The surface that the binder covered on this peptidoglycan-binding protein from Ruminococcus was a largely nonpolar patch formed by neighbouring helices, bordered by loops with backbone groups free for hydrogen bonding. The binder was a 63-residue minibinder of two helices.

Target sequence: MAYTELQKQQHIRELQGYLHGISHIQQLPHIIPDGIYGEKTIEAIRQFQQQNHMPATGETDTATWNAVAQAYLQEVRPPVLHLALFPTGITAYTLGDTGGAVFVIQGILQAIQNNFPKIPPISNSGVFDTATQNAVKQFQSYTPLPADGVVDAATWNHLLAALDAEIRNSAGVV

Starting design: SEERELLDARYRLYQRLIELVGKMQASPDEEKPALKRQAREVIDAIVDLSDEFAEVQRRAAAQ

All structures and binding outcomes described here were computed, and none was measured. Each step made one mutation in the binder and was compared with the working design, the best variant up to that point.

The first step, p.Met24His, replaced a helix 1 methionine that lay against Ile167 and Ser170 of the target. The mutation was expected to weaken binding greatly. No reliable bound structure emerged, but the rigid, polar imidazole was probably a poor substitute for a flexible chain beside an isoleucine.

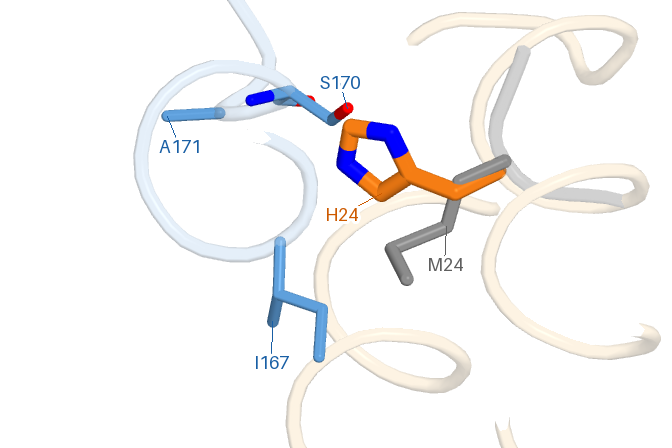
The site of p.Met24His, with the old side chain gray, the new one orange, and target residues Ile167, Ser170 and Ala171 blue. Throughout, dashed lines are the polar contacts of just the one model drawn; the text goes by what most predictions agree on, which may be fewer bonds.

In p.Ile18Trp, the residue exchanged was a helix 1 isoleucine seated on target Val104, Gly107 and Ile108. Per the model, this probably lowered affinity by a wide margin. The variant could not be placed with confidence, and an indole may simply have been too large to fit against the target helix.

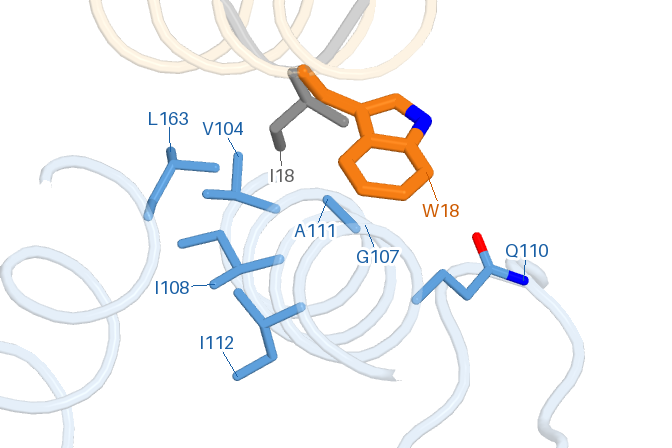
The p.Ile18Trp variant overlaid on the earlier pose, near target Val104, Gly107 and Ile108.

The mutation p.Tyr11Glu altered a helix 1 tyrosine that covered target Gly100, Ala101 and Val104. As long as it was included, the binder was predicted to fall far short of the working design. Its bound position was uncertain, though a carboxylate would presumably be costly to strip of water over such a nonpolar surface.

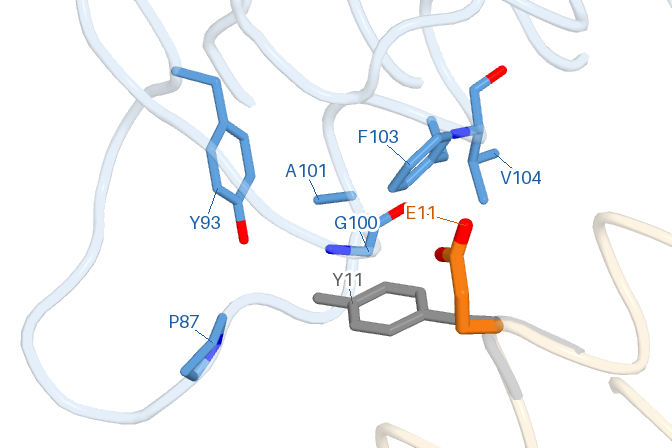
An overlay of p.Tyr11Glu beside target Gly100, Ala101 and Val104.

On helix 2, p.Lys36Met replaced a lysine that hydrogen-bonded to the backbone of target Arg168. This was best thought of as a large downgrade to predicted binding. Methionine has similar reach but no charged amine, which may have mattered, although no dependable pose was available to confirm it.

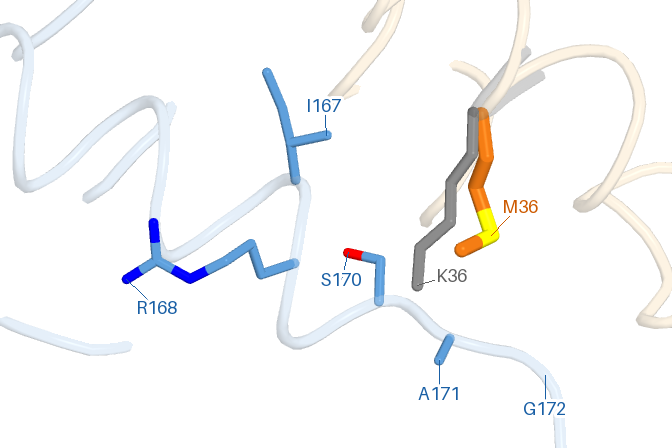
An overlay of p.Lys36Met beside target Ile167, Arg168 and Ser170.

Next came p.Ser50Leu, at a helix 2 serine that only grazed target Leu85. As far as modelled binding went, the mutation was strongly detrimental. No convincing complex was obtained, and the serine's faint contact did little to explain why.

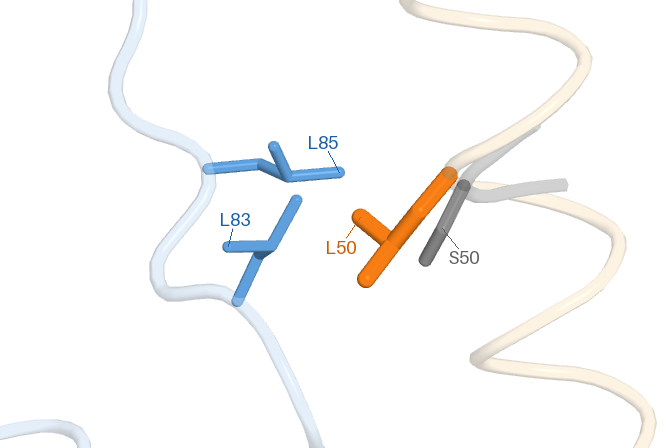
An overlay of p.Ser50Leu beside target Leu83 and Leu85.

With p.Tyr11Phe, the hydroxyl was removed from the ring lying over target Gly100, Ala101 and Val104. The mutation was expected to weaken binding. Phenylalanine still met target Gly100 and Val104 but touched Phe103 in place of Ala101, suggesting that the ring sat differently without its polar tip.

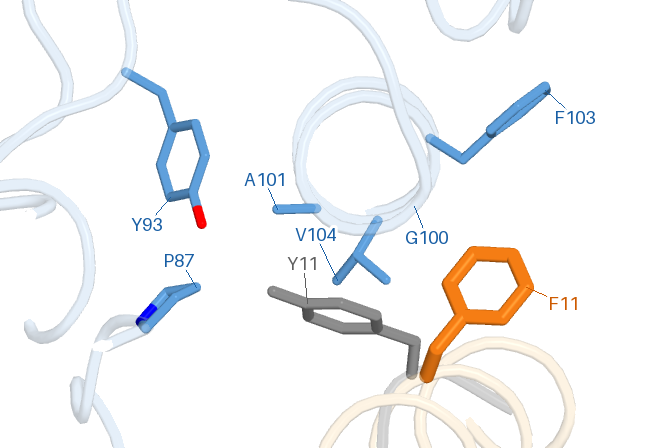
The site of p.Tyr11Phe, with target Gly100, Ala101, Phe103 and Val104.

Near the start of helix 1, p.Glu3Asp shortened a glutamate that hydrogen-bonded to both the backbone and the side chain of target Thr88. According to the model, affinity probably fell sharply, and the pose became uncertain. Since the charge was unchanged, reach seemed the likeliest cause: aspartate is one methylene shorter.

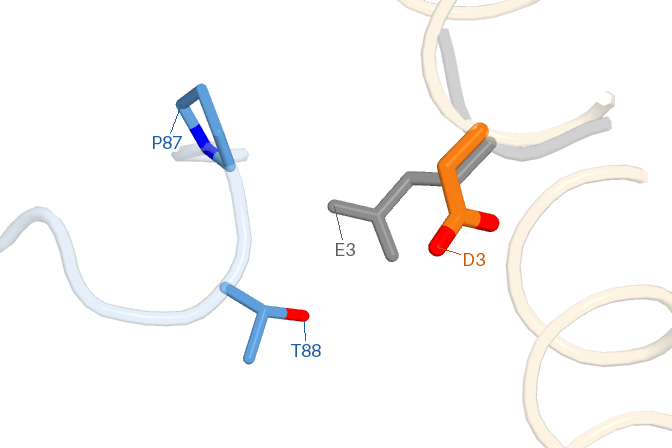
An overlay of p.Glu3Asp beside target Pro87 and Thr88.

The mutation p.Ser50Met put a long, flexible chain where serine had brushed target Leu85. With it included, the binder was predicted to underperform the working design badly. There was no trustworthy pose to inspect, but the similar results for leucine and methionine hinted that this position disfavored nonpolar bulk, branched or not.

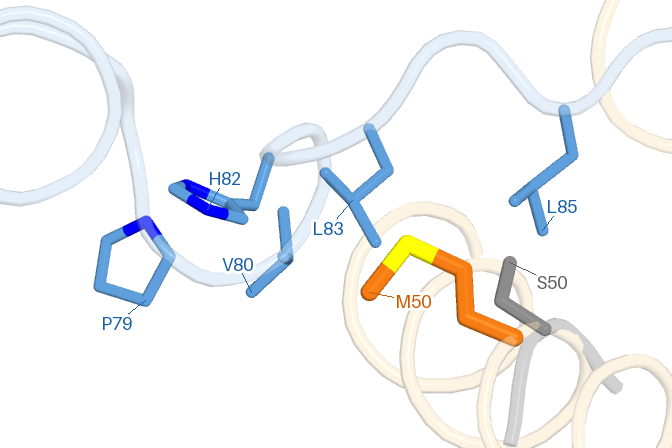
An overlay of p.Ser50Met beside target His82, Leu83 and Leu85.

In p.Tyr11Gln, a neutral amide replaced the ring resting on target Gly100, Ala101 and Val104. It amounted to a major downgrade in computed binding, with no well-defined complex. Glutamate's charge was therefore unlikely to have been the whole problem at this position, since both substitutions gave up a broad nonpolar face.

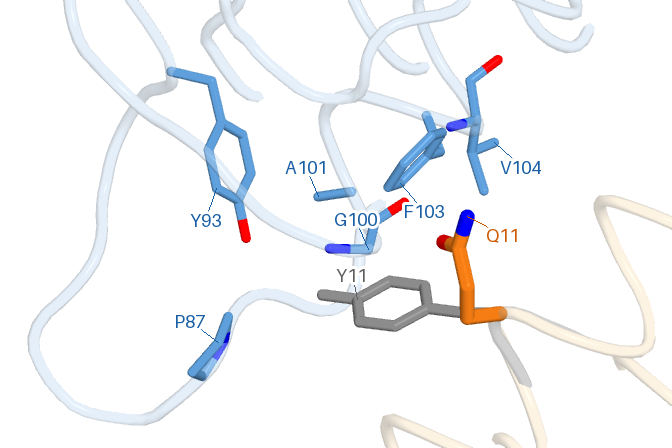
An overlay of p.Tyr11Gln beside target Gly100, Ala101 and Val104.

The following step, p.Lys32Tyr, changed a helix 2 lysine that leaned on target loop residues Ser170 and Ala171. For predicted binding, it was highly detrimental. The new contacts could not be established, though a stiff ring may have suited this edge less well than a pliable, charged chain. The starting sequence remained the working design.

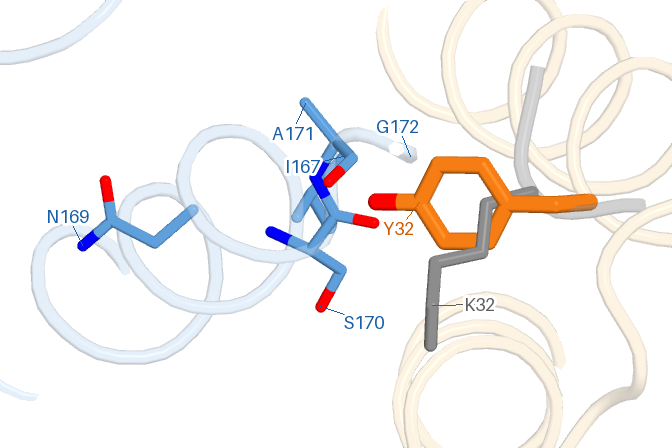
An overlay of p.Lys32Tyr beside target Ser170 and Ala171.

Back on helix 1, p.Leu17Glu introduced a charge where leucine had touched target Leu163 and Ile167. The mutation was expected to improve binding, and it was carried forward. Glutamate kept both contacts, presumably through its methylenes, despite lying near the like charge of target Asp164. Binder Ile18 gained contact with target Leu163, and binder Phe53 with target Phe86, while binder Lys36 lost its hydrogen bond to the target backbone. The benefit may have come from this wider repacking, as the local contacts did not account for it.

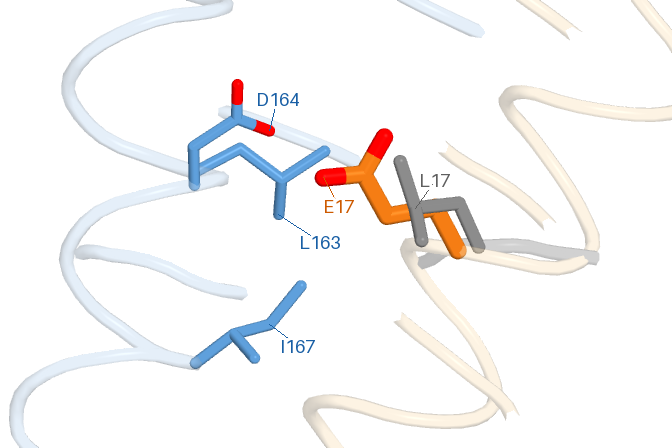
The site of p.Leu17Glu, with target Leu163, Asp164 and Ile167.

In the new working design, p.Lys36Gly removed a side chain that now rested on target Ile167 and Ser170. Per the model, this probably lowered affinity. Glycine scarcely reached target Ile167 and Ala171. Binder Tyr14 gained a hydrogen bond to the backbone of target Leu83, and binder Met24 a contact with target Ala171, but these apparently did not offset the lost packing or glycine's tendency to loosen a helix.

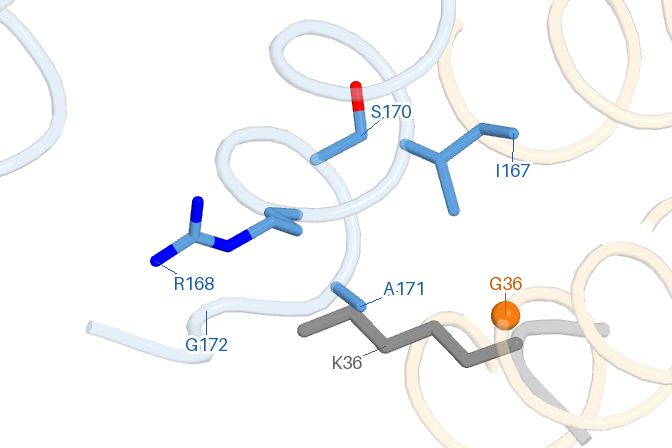
The site of p.Lys36Gly, with target Ile167, Ser170 and Ala171.

The mutation p.Tyr11Leu replaced the tyrosine over target Gly100, Ala101 and Val104, which in this background also hydrogen-bonded to target Tyr93. As long as it was present, the binder was predicted to track the working design closely, and it was not adopted. Leucine kept the nonpolar contacts and added target Leu85, while binder Phe53 and Gln57 lost their hold on target Phe86. An aromatic ring thus seemed dispensable if another nonpolar group covered the same ground.

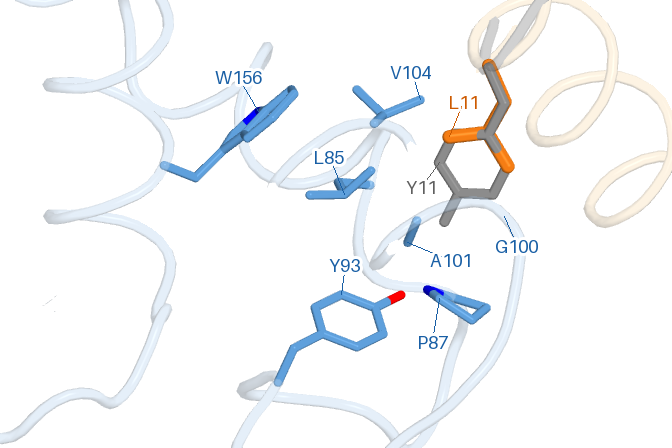
The site of p.Tyr11Leu, with target Leu85, Tyr93, Gly100, Ala101 and Val104.

Midway along helix 2, p.Ile43Gln substituted an amide for an isoleucine in contact with target Ile167. It could be regarded as an upgrade to predicted binding, and it joined p.Leu17Glu in the working design. Glutamine lay against target Leu81 and hydrogen-bonded to target Asp164, and the binder shifted. Binder Gln15 and Ile46 reached target Phe103 and His82 respectively, and binder Lys36 regained its bond to the backbone of target Arg168, although binder Tyr14 left target Trp156. Binder Glu17 also ceased to crowd target Asp164, so the likely gain was that this acid acquired a donor and shed a repulsive neighbour.

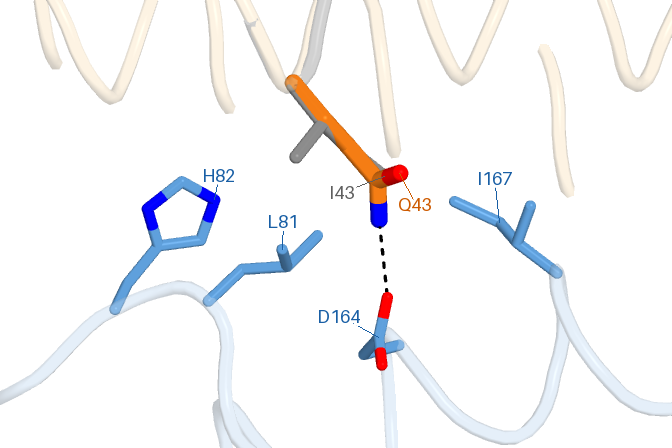
The site of p.Ile43Gln, with the old binder overlaid on the new pose near target Leu81, Asp164 and Ile167.

One turn further on, p.Val47Arg changed a valine that made only glancing contact with target Leu81 and His82. As far as computed binding went, it was about neutral, and valine was retained. Arginine found no steady partner, and binder Ala54 lost a contact with target Asn66. The position appeared to contribute little in this pose.

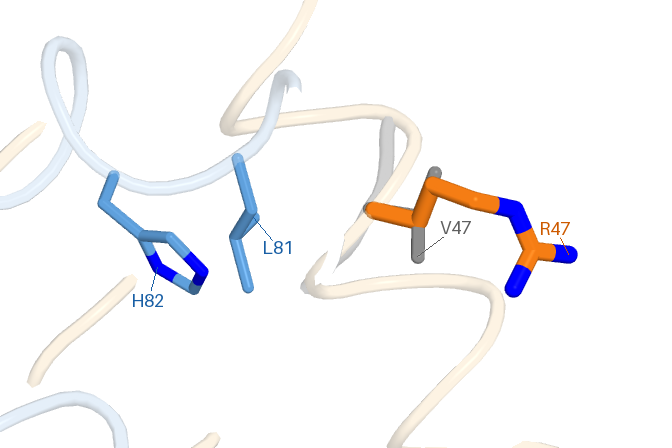
The site of p.Val47Arg, with target Leu81 and His82.

With p.Tyr11Lys, a positive charge took the place of the ring spanning target Gly100, Ala101 and Val104. The mutation was expected to weaken binding severely. Lysine touched only target Gly100, and the pose moved: binder Tyr14 recovered target Trp156, but binder Gln15, Gln43 and Ile46 parted from target Phe103, Leu81 and His82 respectively. Like glutamate and glutamine, lysine probably covered the nonpolar patch poorly.

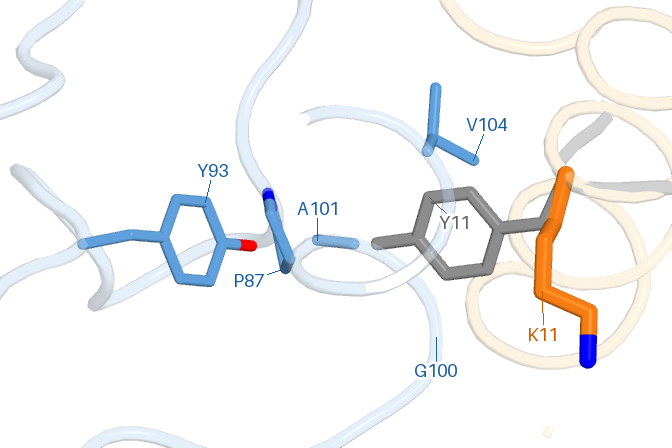
The site of p.Tyr11Lys, with target Gly100, Ala101 and Val104.

Toward the end of helix 2, p.Phe53Leu exchanged a phenylalanine that lay on target Leu85 and Phe86. Per the model, this probably boosted affinity, and it was kept. Leucine touched only target Leu85, but binder Arg10 regained a hydrogen bond to that residue's backbone and binder Tyr14 returned to target Trp156. Binder Gln15, Ile46 and Ala54 lost their respective contacts with target Phe103, His82 and Asn66. The smaller side chain may have let helix 1 settle more favorably at the expense of peripheral contacts.

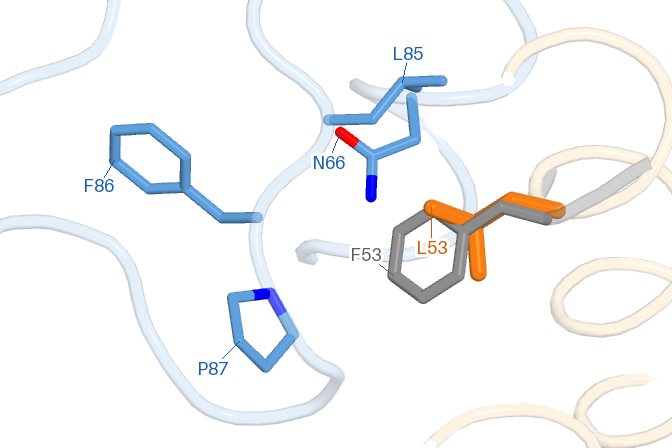
The site of p.Phe53Leu, with target Leu85 and Phe86.

The best design overall was p.Leu17Glu + p.Ile43Gln + p.Phe53Leu. It was predicted to bind far better than the start, and its interface was modelled with confidence.

Final design: SEERELLDARYRLYQREIELVGKMQASPDEEKPALKRQAREVQDAIVDLSDELAEVQRRAAAQ

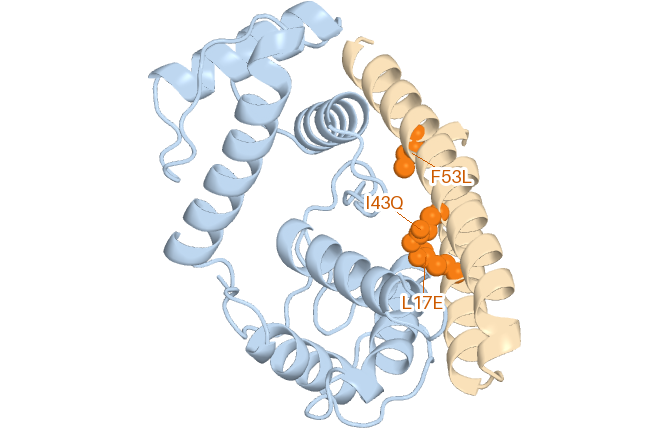
The whole final complex, with the target pale blue, the binder pale orange, and the side chains that differ from the start as orange spheres.

Taken together, the predictions favored a binder that laid a mostly nonpolar face on the target's helices. Binder Tyr11, Tyr14, Ile18, Val21 and Met24 supplied that face, covering target Val104, Ile108, Trp156, Leu160, Leu163 and Ile167. Position 11 did best with tyrosine or leucine, less well with phenylalanine, and very poorly with glutamate, glutamine or lysine. Isoleucine was strongly preferred to a bulky indole at 18, and methionine to histidine at 24.

Around this core, the predictions favored polar side chains long enough to reach their partners. Binder Glu3, Arg10 and Gln57 hydrogen-bonded to the target loop from Leu85 to Thr88, and binder Gln25 to target Ala111 and Glu166. Target Asp164 was met by the amide of binder Gln43 and a salt bridge from binder Arg40. Elsewhere on the binder, glutamate was preferred to leucine at 17, and leucine to phenylalanine at 53. The changes to avoid, among those modelled, also included shortening Glu3, replacing the lysines at 32 and 36, and adding nonpolar bulk at 50.